The starting design is a 94-residue helical minibinder that rests three of its helices against a carrier domain-containing protein from Campylobacter sputorum.

Target sequence: MDKKIADIVINCLDETVQNYTDLTLKADENTIIFGENGALDSLALVALISEIESEISNKFNKDIILASEKAMSMKNSPFLNVKSLSKFIYEEMNESNGN

Starting binder: DEEEEEEAVERFADLLLDDGDDERAREIVFRLLEFFRRELEEAEEEEEDDERRRRRRRRLRRFRRLIDVMLDRVEERGGDVSELRRYFRRLERQ

Folding the sequences together gives this model.
């Protein structure tokens, strides 16, 4: 589960970087996504979120919302880097499964 | 929980607009309207079961609300959003 989620985030991020930026990078868990020194601007971030939510819906049949109240109220933003976003998604997927 | 979702959309809109000037803010919203148009076109062409279609519709409603909030934020800062609102209404009518 957690490896599959990290792979989804990395693949979506690589595609988003290719489609929405002039950067040449191959994402890993330390890649900074949004904010100071982040790879994505506001449009690209929205595109990334939309793609990830769609992939989760298609692959796991789950309705996950990344720009949620929980995400917005976190002291450390889940949108900072691949590792933080992957962890947030993993925890959300496990809470959904618990019921 | 619609109240929590509305608060989240407002916080996300503020995150995306950041402290940029009016011209940058209008450009962000315009590009998001173009993205929204592509999402609407994909929603019409996708073959989906009922549950996937319902999830997609919920995501589109949140995105529509996000644009609405962002337009309000730009206008509150003194930006002219009349052309952007006209474009948004055209997309909603199609």

The binder's Phe12, Leu16, Leu32, Phe35 and Phe63 gather around the target's Val46, while its Arg11 and Arg58 pair with target Glu69 and Asp63, respectively. All structures and outcomes here are computed predictions, and none was measured.

Step 1. In binder helix 1, Ala8 rests against target Ser68 and Glu69, while Arg11 forms a salt bridge with Glu69 and touches target Met72. What do A8G and R11K do?

Result: Predicted affinity increases, and this design becomes the current lead. Lys11 keeps arginine's contacts and adds a hydrogen bond to target Ser73, while Gly8 only grazes the surface. The smaller residues may let the helix settle better, although binder Arg38 and Arg52 lose hydrogen bonds elsewhere.

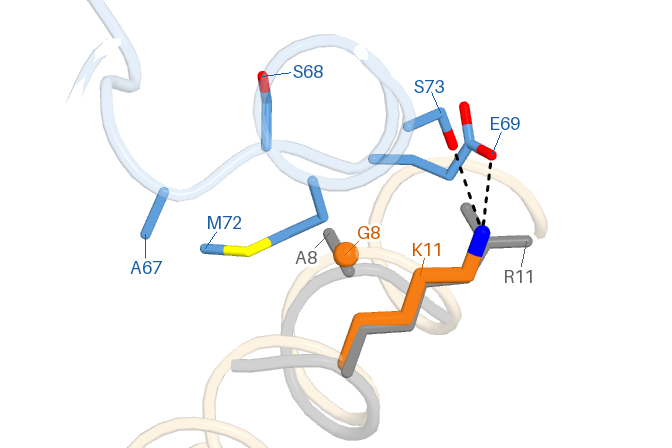
A8G and R11K, with old side chains in gray, new ones in orange, and target Ala67, Ser68, Glu69, Met72 and Ser73 in blue. The close-ups each come from a single predicted structure, whose polar contacts are dashed; the text goes by what most predictions agree on, which may be fewer bonds.

Step 2. Gly8 skims target Ala67, Ser68, Glu69 and Met72, and Arg59 in helix 3 lies against target Glu53 and Ser54. How do G8I and R59Y fare?

Result: The pair is strongly disfavored by the calculation, which finds no reliable binding pose. A branched side chain may not fit at position 8, though losing Arg59 could also matter.

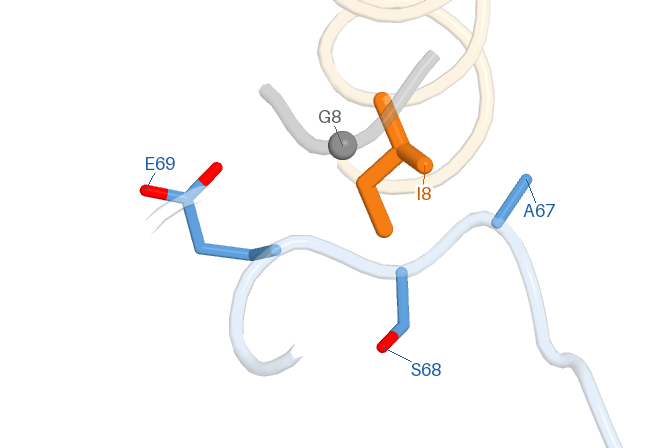
G8I beside target Ala67, Ser68 and Glu69.

Step 3. Phe12 sits among target Leu45, Val46, Ile49, Ala67 and Met72. What happens when F12N is combined with R59S, next to target Glu53 and Ser54?

Result: Predicted binding is far weaker, and the binder cannot be placed with confidence. A small, polar asparagine probably covers this hydrophobic patch poorly, but its effect cannot be separated from that of Ser59.

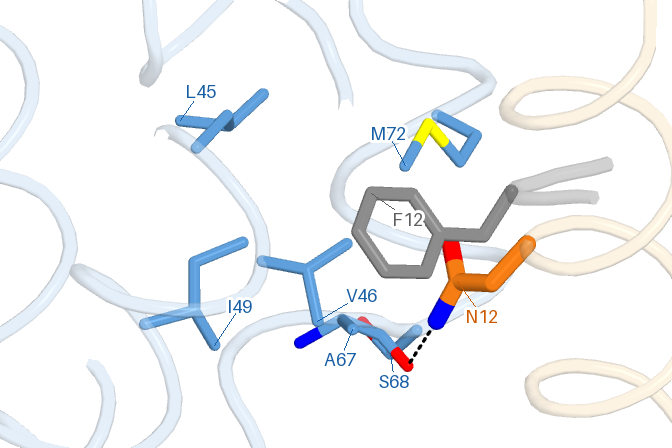
F12N with target Leu45, Val46, Ile49, Ala67 and Met72.

Step 4. Glu4 lies near the like-charged target Glu69, and Glu39 in helix 2 hydrogen-bonds to target Ser50. What follows from E4D and E39R?

Result: The prediction is essentially unchanged, so the current lead stays. Both new residues make only glancing contact with those partners, suggesting that the Ser50 bond is dispensable or that reduced repulsion offsets its loss.

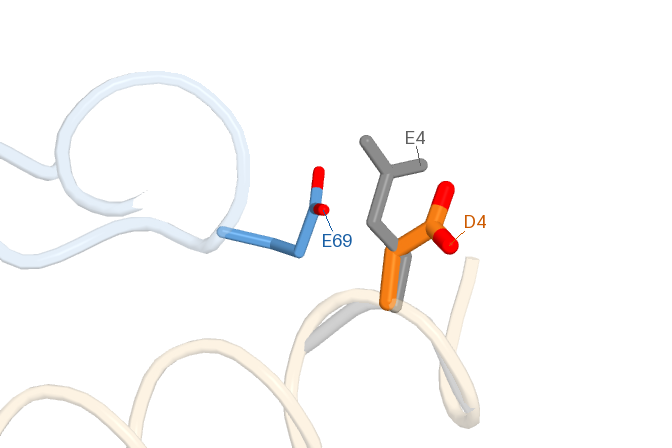
E4D near target Glu69.

Step 5. E4K reverses the charge near target Glu69, and F63Y adds a hydroxyl to a helix 3 ring touching target Val46. How does the design respond?

Result: It underperforms badly in silico. Lys4 hardly reaches Glu69. Tyr63 keeps its Val46 contact and hydrogen-bonds to target Glu53 and the Ser50 backbone, but binder Leu32 loses target Leu43 and Val46, and Phe12 loses target Met72. New polar bonds may come at the expense of more valuable hydrophobic packing.

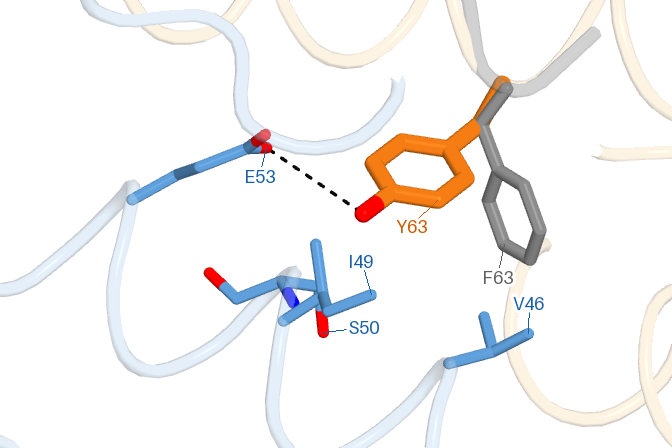
F63Y among target Val46, Ile49, Ser50 and Glu53.

Step 6. What if E4D, near target Glu69, is paired with F12M, on the hydrophobic patch around target Val46?

Result: Predicted affinity decreases sharply. Met12 touches target Ala67 and Met72 but misses Leu45, Val46 and Ile49, and binder Leu16 loses its backbone hydrogen bond to target Ser42. Since E4D was tolerated in step 4, the missing ring is the likelier cause.

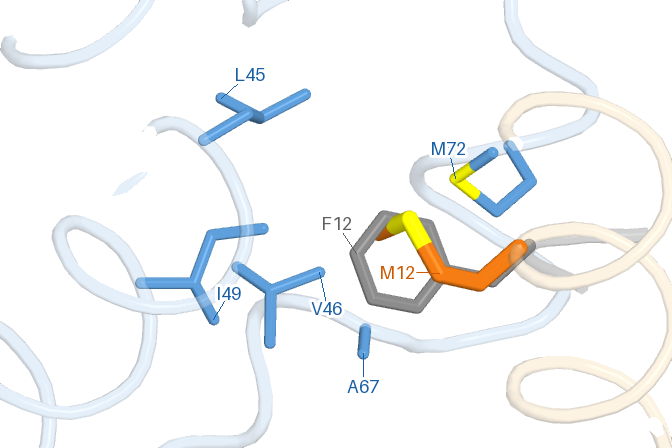
F12M facing target Leu45, Val46, Ile49, Ala67 and Met72.

Step 7. Leu15 in helix 1 leans on target Phe34 and Met72, whereas Arg24 in helix 2 has no lasting target contact. What is the effect of L15I and R24Y?

Result: The calculation heavily disfavors them, and no dependable pose emerges. Isoleucine branches close to the backbone and may fit this helical site poorly, although Tyr24 could share the blame.

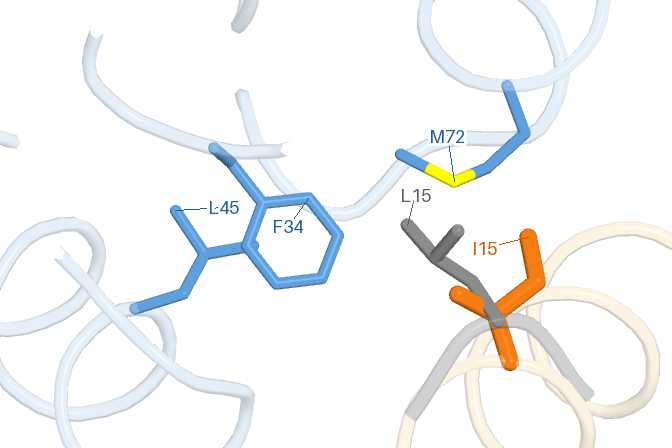
L15I beside target Phe34, Leu45 and Met72.

Step 8. In helix 3, Arg52 brushes target Asn58 and Asn61, while Arg62 pairs with target Asp63 and lies along Ile65. How do R52Y and R62Q compare with the current lead?

Result: Predicted binding is much weaker, and the binder's placement becomes uncertain. Removing two positive charges from a helix that faces acidic target residues is a plausible cause.

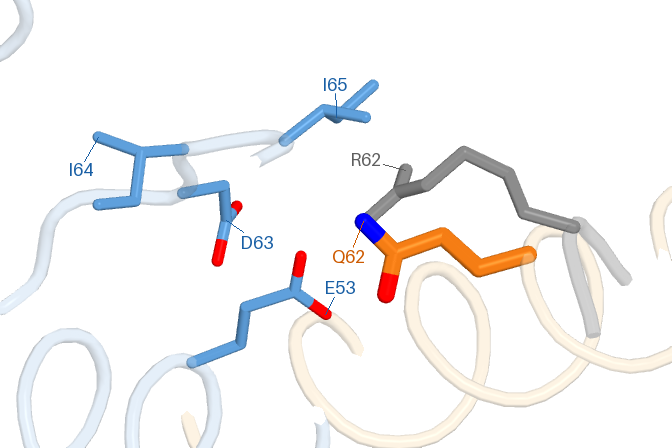
R62Q with target Glu53, Asp63, Ile64 and Ile65.

Step 9. Phe12 and Leu16 both cover target Val46, and Leu16 also holds target Ser42. What comes of F12L and L16M?

Result: The variant underperforms by a wide margin in silico, without a well-defined pose. Both substitutions remain hydrophobic, so shape probably matters here as well.

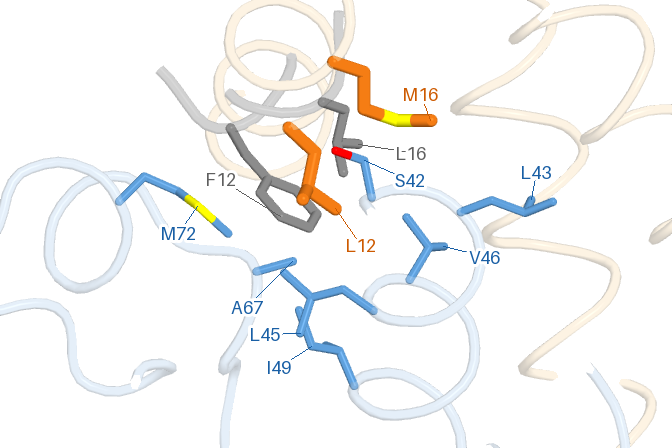
F12L and L16M near target Ser42, Leu45, Val46, Ile49 and Met72.

Step 10. Glu7 in helix 1 presses against target Glu69, and Arg64 in helix 3 makes no consistent target contact. How do E7R and R64G fare?

Result: This pair is favored by the calculation and is carried forward. Arg7 forms a salt bridge with Glu69, Gly64 stays out of contact, and binder Arg52 regains its hydrogen bond to the backbone of target Asn58. Turning repulsion into attraction is the likely explanation, though E7R is not tested alone.

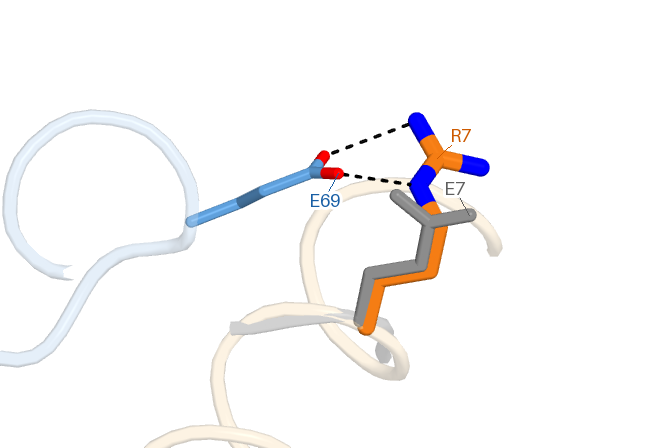
E7R beside target Glu69.

Step 11. Phe12 contacts target Val46, Ile49, Ala67 and Met72, and Leu15 contacts target Phe34 and Met72. What do F12W and L15D do?

Result: A steep decrease in predicted affinity follows, with no trustworthy pose. Tryptophan may be too bulky, aspartate may bury a charge against nonpolar side chains, or both.

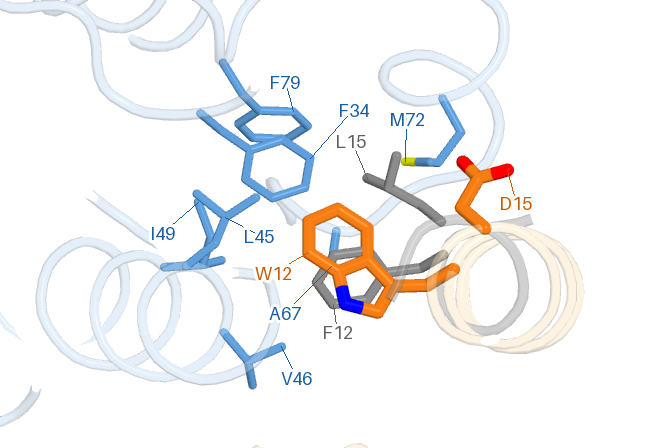
F12W and L15D among target Phe34, Val46, Ile49, Ala67 and Met72.

Step 12. Arg31 in helix 2 pairs with target Asp41 and rests on Leu43. What happens when R31Q accompanies L15M, against target Phe34 and Met72?

Result: Predicted binding is stronger, and both substitutions join the current lead. Met15 keeps leucine's partners, and Gln31 retains the Leu43 contact without the salt bridge. Flexible methionine may fit more comfortably, but the contacts do not explain the gain.

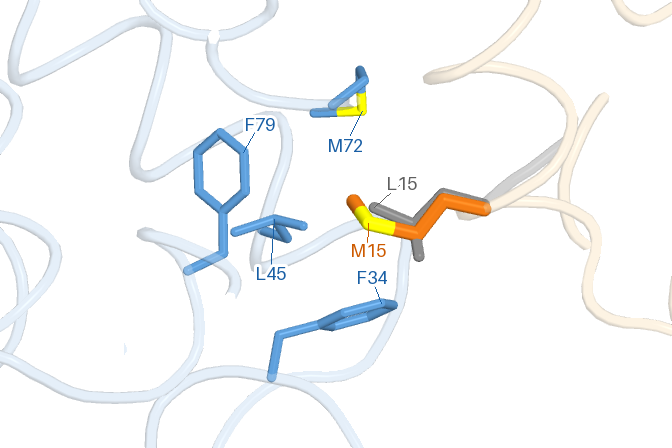
L15M with target Phe34, Leu45, Met72 and Phe79.

Step 13. Leu32 in helix 2 covers target Leu43 and Val46, while Glu51 in helix 3 has no regular target partner. What follows from L32I and E51I?

Result: The design performs about equally in silico and is not kept. Ile32 reaches the same residues, so the site appears to accept either isomer. Binder Arg62 loses its salt bridge to target Asp63 at no evident net cost.

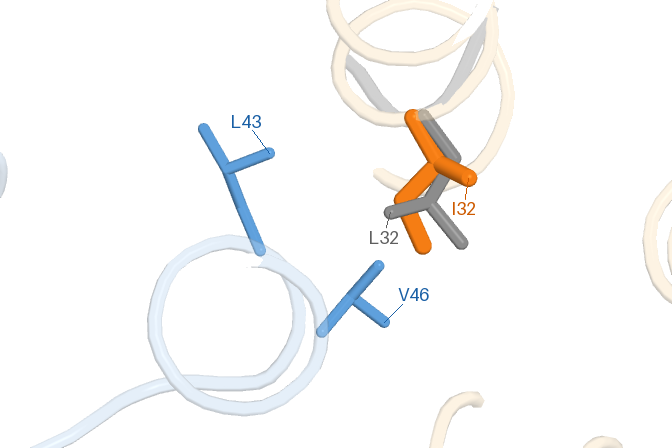
L32I against target Leu43 and Val46.

Step 14. Neither Glu41 in helix 2 nor Arg56 in helix 3 consistently touches the target. How do the charge reversals E41R and R56E turn out?

Result: Predicted affinity decreases. Both positions remain out of contact, while binder Arg52 and Arg59 change their hydrogen bonding and Arg55 loses target Lys62. The cause is unclear and may be indirect.

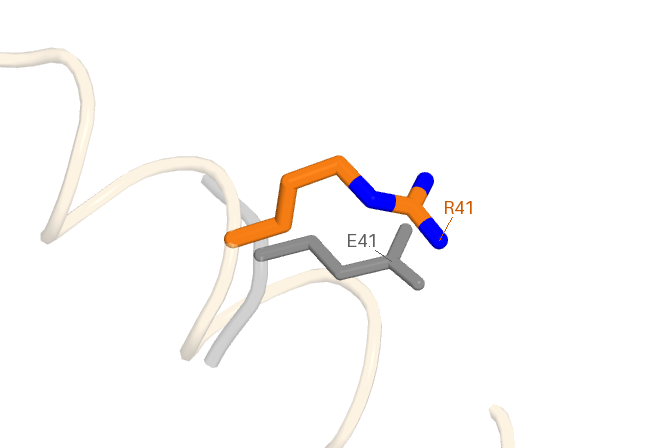
E41R, with no target residue close enough to be drawn.

Step 15. Phe88 and Arg89 lie in binder helix 4, off the interface. What is the effect of F88L and R89E?

Result: The calculation shows no real preference, and the current lead stands. Neither new residue engages the target, which probably explains the tolerance.

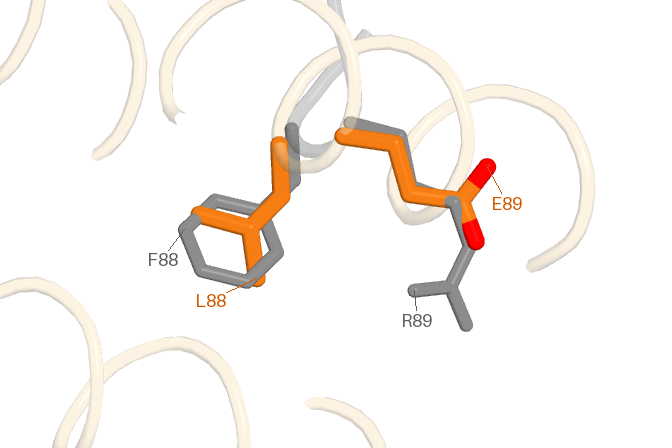
F88L and R89E, with no target residue near enough to appear.

Step 16. Gly8 lies just beside target Ser68, Glu69 and Met72, and Arg58 in helix 3 forms a salt bridge with target Asp63. How do G8H and R58Y fare?

Result: Predicted binding is far weaker. His8 presses on those three neighbors, while binder Arg7 and Lys11 lose their salt bridges to Glu69. Tyr58 gives up Asp63 and merely brushes target Ile65. As in step 2, bulk at position 8 may be disruptive, but an arginine is removed at the same time.

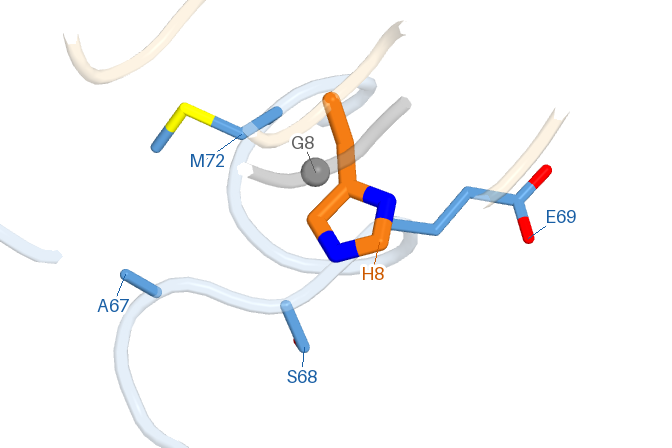
G8H beside target Ala67, Ser68, Glu69 and Met72.

The best design overall comes from step 12 and carries E7R, A8G, R11K, L15M, R31Q and R64G. It far outperforms the starting binder in silico, and its interface is predicted with confidence.

Final binder: DEEEEERGVEKFADMLLDDGDDERAREIVFQLLEFFRRELEEAEEEEEDDERRRRRRRRLRRFGRLIDVMLDRVEERGGDVSELRRYFRRLERQ

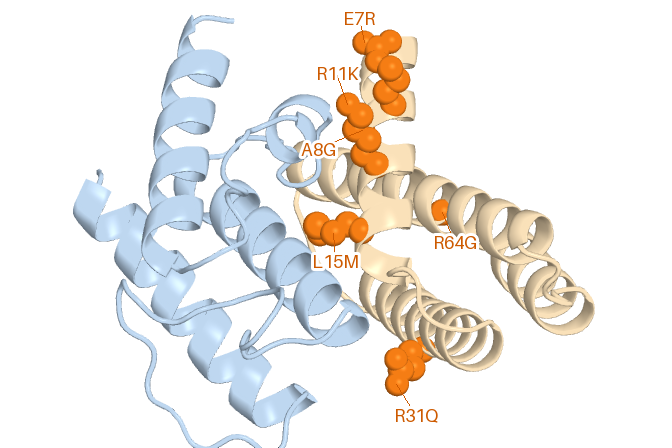
The final complex, with the target in pale blue, the binder in pale orange, and side chains that differ from the start as orange spheres.

Against this target, the predictions favor a closely fitted hydrophobic center. Binder Phe12, Leu16, Phe35, Phe63 and leucine or isoleucine at position 32 surround target Val46, and Met15 extends the cover to target Phe34 and Met72. They also favor positive charges on either side: binder Arg7 and Lys11 at target Glu69, and Arg55, Arg58 and Arg62 around target Asp63. Position 8 appears best kept very small.

Because the substitutions come in pairs, each single-position preference is an inference. With that caveat, the predictions argue against replacing Phe12, adding bulk at position 8, putting isoleucine or aspartate at 15, stripping the target-facing arginines from helix 3, or gaining hydrogen bonds at the cost of central packing.